Designing a minibinder for a bacterial response regulator

This site mixes greasy side chains with polar groups and a proline-rich loop. The chemical problem is to cover the nonpolar surface without stranding polar atoms away from water. The target is a response regulator transcription factor from Pseudomonadota, and the binder is a helical protein of 90 residues.

Target sequence: MQTRTMKILLVDDHPLFRDGVALLLKELDPAVQIWHASNVREALAALDSGAGIELILLDVILPGTHGLQALEEVRERHPGVPLVMMSSLEDQVTIVRSIQLGAMGFIPKSASSQQMFEALRTVLAHGIYVPPLSLAGMALAIPVQPRTSPVELGLTPRQTQVLRLILEGKPMKLIAQELGLTHNTAKTHVSAVLRVLDVTTRTQAIVAASRMGLVLGDDAS

Starting binder: MSREQLEKLIVDVMLILLQANQEGRISQESFEEIRDELYEAFDYLAQKDYDARRMLRIIIDIAEKLKKNVKMNEEFSEIFEFLFELLKAQ

The two are predicted to dock like this:
């Protein structure tokens, strides 16, 4: 048995976008009740009204409010209402700051219709939605060292070519394909490069290369 | 080690936690516990006189707990390998 009416507040100053999100929500749950606000003042008025709003979808960029200030204002006044950010701001620090400030998720407004539908389904099921993690974004924490060249490490031109593919994050299958090698032959070349770097995995090679400031010059063409 | 570098490490651990939760690879109980520990780590880092070596130890301990509580697949195995190499590089 089941159903109760979910009460959702949409906060965004773009009526067409709000209408699109509302249509997706109704497709997922036809009984949903939706309140609309175009700014933080209207959002707080709706929350203060006693309507029993159970979820807030909040645009980060609203009239008179910038960045995460809208999130802070709403959370300060209504900390018990789950809130999910919707925003064109997609960098990893912004996503985590939203969660740290109490958001239950972050949906990029650049999401395709299918991604938006999936994110809204997750949120309606009381899950947390975030964009996929990027290993490249994680590498930004690595301290930069003075630059080193492949020649200083004793890498041959062939090994430098192999190392370039490793540093691009390519899986073994693609490395073999780009080098025109069987999987086993590519594995042998990768292992040789790992030994030169004194590491045992491709992930360790990425970290080691970053730590030593390795510069591979333009030897691909 | 700068405050910005330590903050980015905490951010990385939080993002891994959030992804594991989204994929259903961590229990709700463990998710909430580790999330709260990460919030405490952010609070410690915000102190004017924080100890960077202690901060790094806190981050490592949280990352180890997270790895222990995530249902592994090949993707998460690579993610955690990368995370711990980042932590060792400090």
């Amino acid at each position: 048995m089941q159903t109760r009416t979910m009460k959702i507040l949409l906060v965004d100053d773009h009526p067409l976008f709000r209408d699109g999100v509302a249509l997706l929500l109704k497709e997922l749950d036809p009984a949903v009740q939706i309140w609309h606000a175009s700014n933080v003042r209207e959002a707080l008025a709706a929350l203060d009204s006693g309507a029993g709003i159970e979820l807030i979808l909040l645009d980060v960029i609203l009239p008179g409010t910038h960045g995460l200030q809208a999130l802070e204002e709403v959370r300060e006044r209504h900390p018990g209402v789950p809130l999910v950010m919707m925003s064109s701001l997609e960098d990893q620090v912004t996503i985590v700051r939203s969660i740290q400030l109490g958001a239950m998720g972050f949906i990029p407004k650049s999401a395709s219709s299918q991604q938006m539908f999936e994110a809204l389904r997750t949120v309606l099921a009381h899950g947390i939605y975030v964009p996929p993690l990027s290993l490249a974004g994680m590498a930004l924490a690595i301290p930069v060292q003075p630059r080193t060249s492949p020649v200083e490490l004793g890498l041959t031109p062939r090994q430098t070519q192999v190392l370039r593919l490793i540093l691009e994050g390519k899986p073994m299958k693609l490395i073999a394909q780009e080098l025109g090698l069987t999987h086993n032959t590519a594995k042998t070349h990768v292992s040789a490069v790992l030994r030169v770097l004194d590491v045992t995995t491709r992930t360790q090679a990425i970290v080691a290369a970053s730590r030593m400031g390795l510069v591979l010059g333009d030897d691909a063409s | 080690m700068s405050r910005e570098q330590l903050e980015k490490l905490i951010v990385d651990v939080m993002l891994i936690l959030l992804q594991a939760n989204q994929e259903g690879r961590i229990s709700q109980e463990s998710f909430e516990e580790i999330r709260d520990e990460l919030y405490e780590a952010f609070d410690y880092l915000a102190q004017k006189d924080y100890d960077a070596r202690r901060m790094l130890r806190i981050i490592i301990d949280i990352a180890e707990k997270l790895k222990k509580n995530v249902k592994m697949n090949e993707e998460f195995s690579e993610i955690f390998e990368f995370l711990f190499e980042l932590l060792k590089a400090q």

All structures and outcomes here come from a structure prediction model rather than from measurement, so real binding may differ. Each trial makes one or more swaps in the reference, the best binder so far. The first reference is the starting design, which has no reliable placement on the target.

Trial 1. What does K8→L in the binder's first helix do?

Prediction: Computed binding goes up, and the swap is kept. The binder now settles into a defined position, with its L8 against target L140 and A141. Leucine probably suits this nonpolar patch better than a charged lysine does.

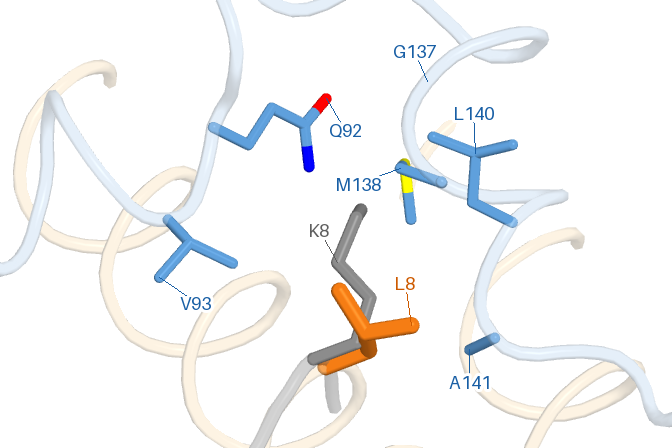
K8→L near target Q92, V93, L140 and A141, with the old side chain gray, the new one orange and target residues blue. The close-ups each come from a single predicted structure, whose polar contacts are dashed; only those that persist from model to model count as bonds in the text.

Trial 2. How does L9→I + E78→K, in helices 1 and 4, fare?

Prediction: Predicted affinity is lower, so the reference stands. Binder L9 rests on target A141 in the reference, while binder E78 meets target L135 and forms a salt bridge with R202. The variant cannot be placed reliably. Charge repulsion or isoleucine's different branching could be responsible.

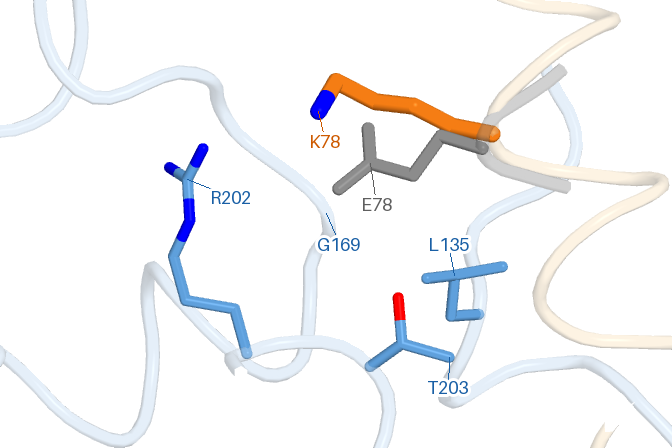
E78→K beside target L135, R202 and T203.

Trial 3. What follows from V11→S in helix 1?

Prediction: Computed binding goes up, giving a new reference. Valine lies against target Q92, V93 and V96, whereas serine keeps only Q92 and V96. Binder Q5, I79 and A89 also lose contacts, so the contacts do not explain the gain.

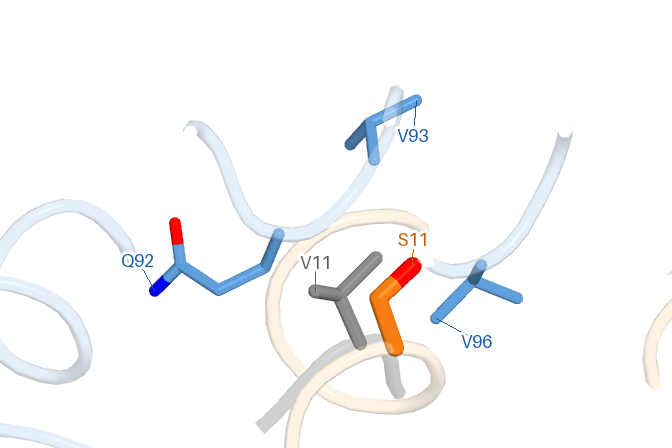
V11→S with target Q92, V93 and V96.

Trial 4. What about Y39→E + E85→M, in helices 2 and 4?

Prediction: Predicted affinity is higher, and both swaps carry forward. The old tyrosine grazes target Q100, and the old glutamate skims target Q204 and V207. Neither replacement holds a lasting contact, although binder S11 now reaches target V93. The benefit may be indirect and cannot be assigned to either swap.

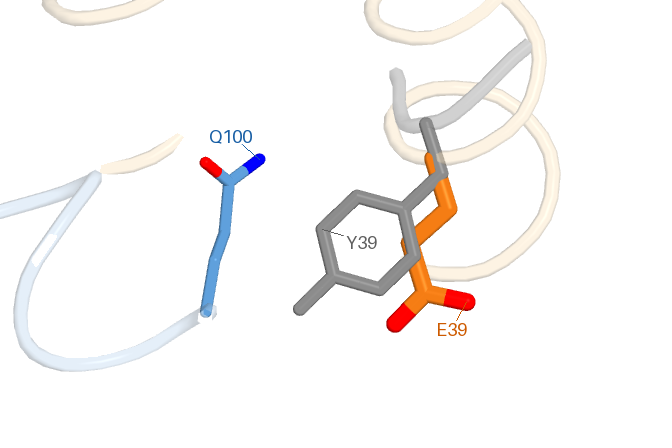
Y39→E near target Q100.

Trial 5. How does the binder respond to Q22→I in helix 1?

Prediction: Computed binding goes down sharply, and the swap is dropped. Glutamine lies against target Y129 and hydrogen-bonds to the backbone of V130. Isoleucine's side chain cannot make that bond, and the binder's placement becomes uncertain, suggesting that the amide anchors it to this loop.

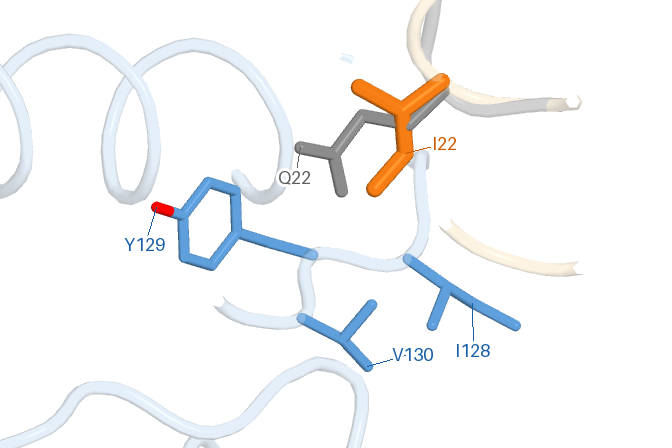
Q22→I, with the variant overlaid on the earlier design's pose, near target I128, Y129 and V130.

Trial 6. What does the neighboring swap E23→Q do?

Prediction: Predicted affinity is higher, and this becomes the reference. Neither side chain engages the target consistently. Binder Q19, however, trades a hydrogen bond to the backbone of target L133 for bonds to the backbone of V130 and P131, and it also leans on V130. Removing a nearby charge may favor this rearrangement.

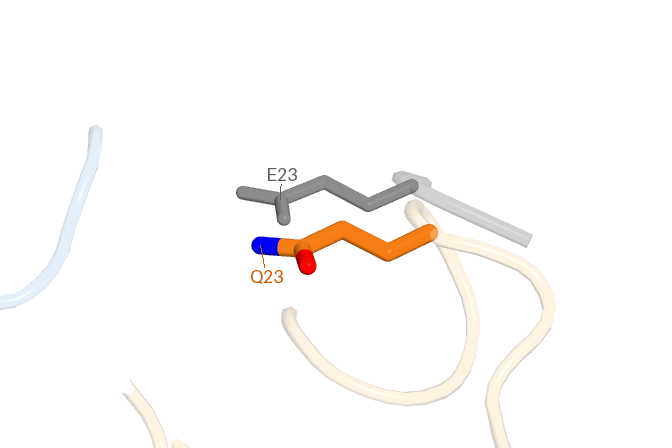
E23→Q, with no target residue close enough to be drawn.

Trial 7. What comes of Q19→Y + I79→Y + L86→A, spanning helices 1 and 4?

Prediction: Computed binding goes up, and all three are kept. Binder Y19 gives up glutamine's backbone bonds but spreads across target V130, P131, P132 and L133. Binder position 79 leaves target M138 for L133, which the tyrosine both touches and hydrogen-bonds through the backbone.

Binder A86 only brushes target I142, where leucine meets both M138 and I142, and binder L83 loosens against target M138. Aromatic coverage of the loop plausibly outweighs these losses, though no swap is tested alone.

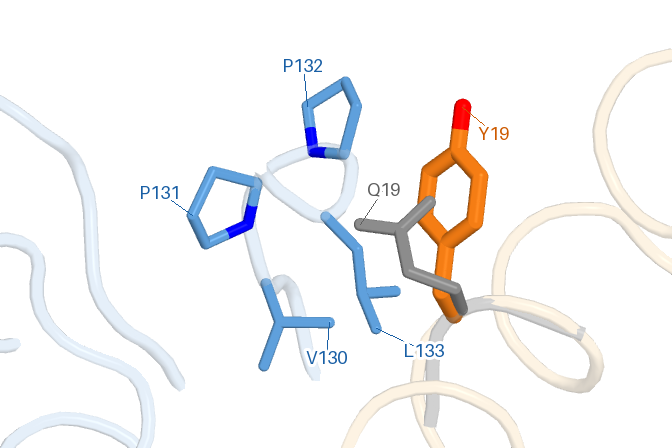
Q19→Y, with the old binder overlaid on the new pose, along target V130, P131, P132 and L133.

Trial 8. How does M14→F + Y19→S in helix 1 compare?

Prediction: Predicted affinity is lower, and neither swap stays. Binder position 14 meets target V96 with either side chain. Serine merely skims target V130 and L133, where tyrosine covers that whole stretch. Lost loop coverage is the likelier cause, but phenylalanine may contribute.

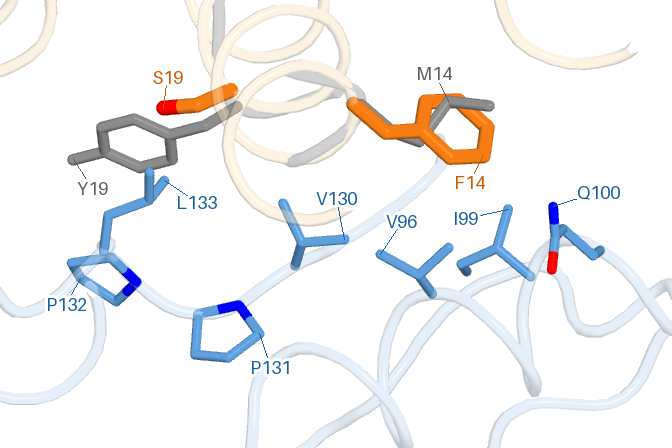
M14→F + Y19→S near target V96, I99, Q100 and V130 through L133.

Trial 9. What is the effect of Q5→I + D12→M + Q22→F, all in helix 1?

Prediction: Computed binding goes down steeply, leaving the reference in place. There, binder Q5 grazes target A141 and P143, binder D12 hydrogen-bonds to target Q92 and touches M138, and binder Q22 bonds to the loop backbone. The variant has no dependable placement. Losing both hydrogen bonds to nonpolar side chains is a plausible reason.

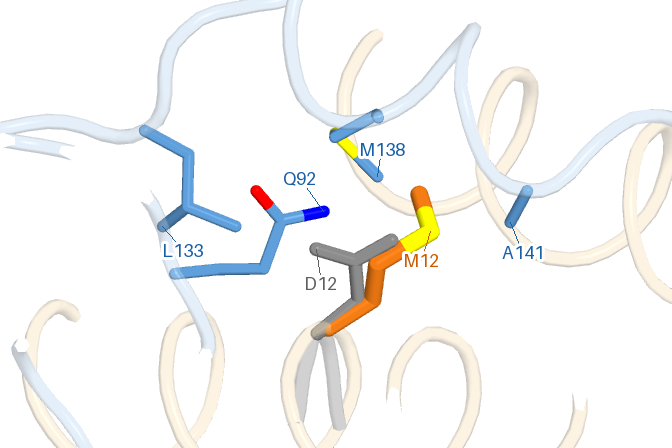
D12→M, with the variant overlaid on the earlier design's pose, near target Q92, L133, M138 and A141.

Trial 10. What happens with E78→N in helix 4?

Prediction: Predicted affinity is about the same, and the reference is retained. By now the glutamate makes only glancing contact with target L135, while asparagine rests on target T203. A negative charge here seems dispensable in this reference.

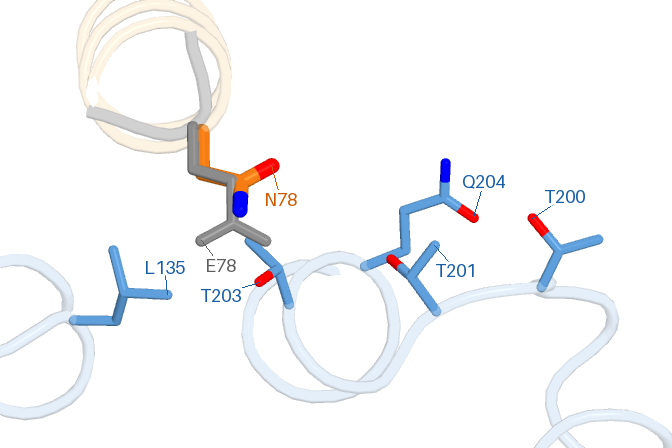
E78→N near target L135, T203 and Q204.

Trial 11. Where does L83→W in helix 4 lead?

Prediction: Computed binding goes down by a wide margin, so leucine stays. Both side chains only brush target M138, but with tryptophan the binder shifts. Its L8 loses target L140, its S11 loses target V93, and its D12 loses the hydrogen bond to target Q92. The bulky ring seems to disturb the seating of helix 1 from a distance.

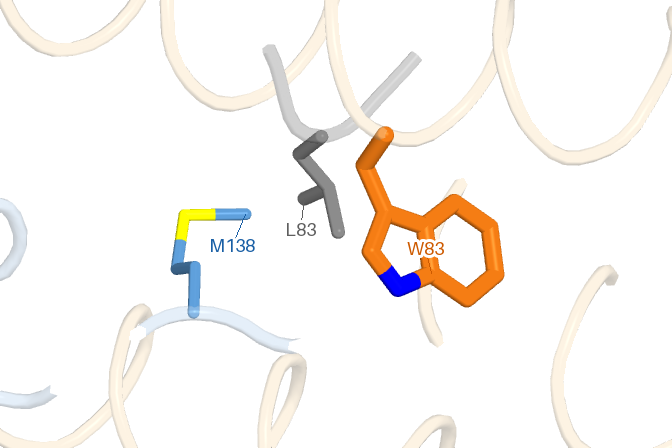
L83→W beside target M138.

Trial 12. How does D12→V + Q22→Y + F82→E, in helices 1 and 4, turn out?

Prediction: Predicted affinity is far lower, and the swaps are discarded. They remove the side chains that hydrogen-bond to target Q92 and V130, and put a charge where binder F82 nestles against target L135, M138 and V207. No trustworthy placement remains, and any of the three could be responsible.

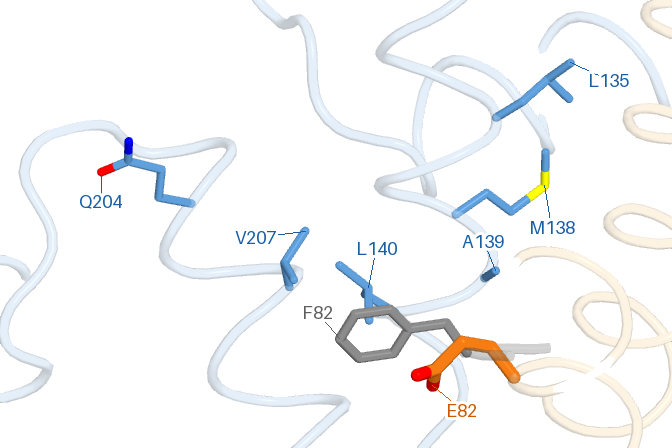
F82→E among target L135, M138, Q204 and V207.

Trial 13. What does E7→Y + E78→Q, in helices 1 and 4, bring?

Prediction: Computed binding goes down heavily, and the reference holds. Tyrosine keeps the contact with target V93 but exchanges a salt bridge to R97 for a hydrogen bond to Q100. Binder L8 and S11 both lose target Q92, and S11 also loses target V93. Binder position 78 grazes target L135 either way, so the swap at position 7 is the likelier cause.

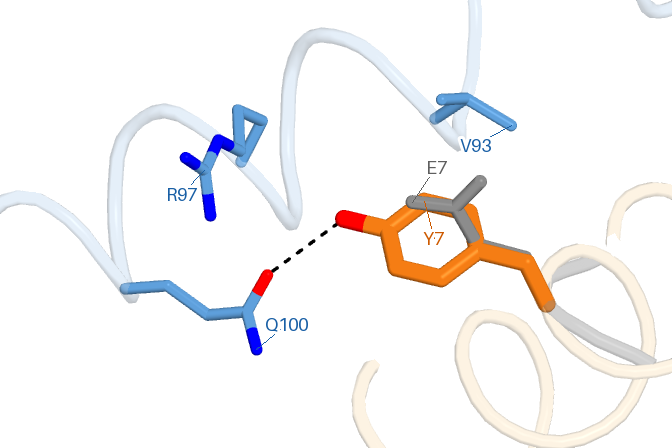
E7→Y, with the old binder overlaid on the new pose, near target V93, R97 and Q100.

Trial 14. What results from Q90→D at the binder's C-terminus?

Prediction: Predicted affinity is lower, so glutamine stays. It hydrogen-bonds to the backbone of target A141 and lies against P143, whereas aspartate makes no persistent contact. Aspartate is shorter and lacks an amide donor, which may explain the loss.

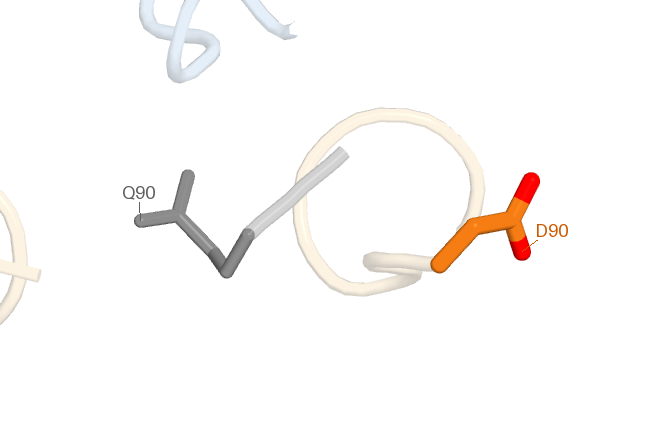
Q90→D, with the old binder overlaid on the new pose and no target residue close enough to be drawn.

Trial 15. How does L9→E + Q22→M + L83→F, in helices 1 and 4, fare?

Prediction: Computed binding goes down greatly, and none is kept. The binder shifts, and its position 9 leaves target A141 for a salt bridge with R211. Binder M22 touches target Y129 and V130 without the backbone bond, and binder position 83 skims target R211 instead of M138.

Binder E39 and M85 gain contacts with target Q100 and V199 respectively, but binder L8 loses target V93, L140 and A141. The new contacts apparently cannot replace the original seating.

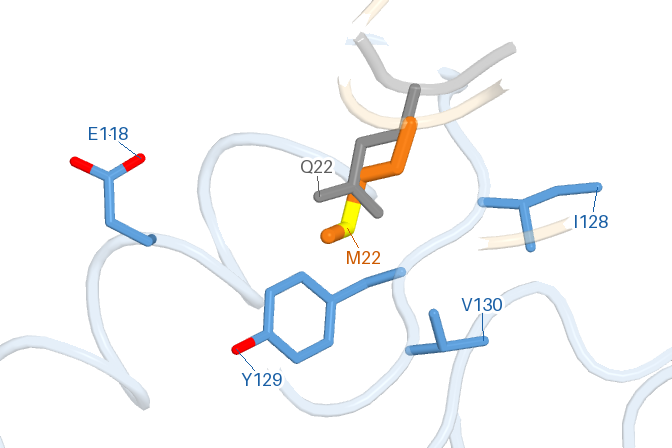
Q22→M near target I128, Y129 and V130.

The best design overall comes from trial 7, with a confidently modelled interface and far higher predicted affinity than the start. It carries K8→L + V11→S + Q19→Y + E23→Q + Y39→E + I79→Y + E85→M + L86→A.

Final binder: MSREQLELLISDVMLILLYANQQGRISQESFEEIRDELEEAFDYLAQKDYDARRMLRIIIDIAEKLKKNVKMNEEFSEYFEFLFMALKAQ

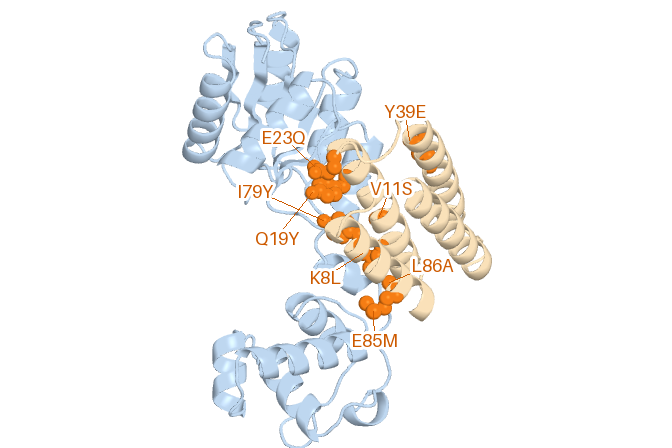
The final complex, with the target pale blue, the binder pale orange and side chains that differ from the start as orange spheres.

The predictions favor a largely nonpolar face on binder helix 1. Its L8 and L9 meet the patch around target A141, while its M14, L15, I16 and L18 together cover target I95, V96, I99, V130 and L133. Small serine is preferred to valine at binder position 11. Aromatic side chains extend the interface, with binder Y19 and Y79 on the target loop, binder F42 on target V96 and Q100, and binder F82 on target L135, M138 and V207.

They also favor well-placed polar partners: binder Q22 and Q90 for the backbone of target V130 and A141 and, on evidence from combined swaps, binder E7 for target R97 and binder D12 for target Q92. They disfavor replacing these partners, especially putting a hydrophobic residue at binder position 22, and adding aromatic bulk at binder position 83.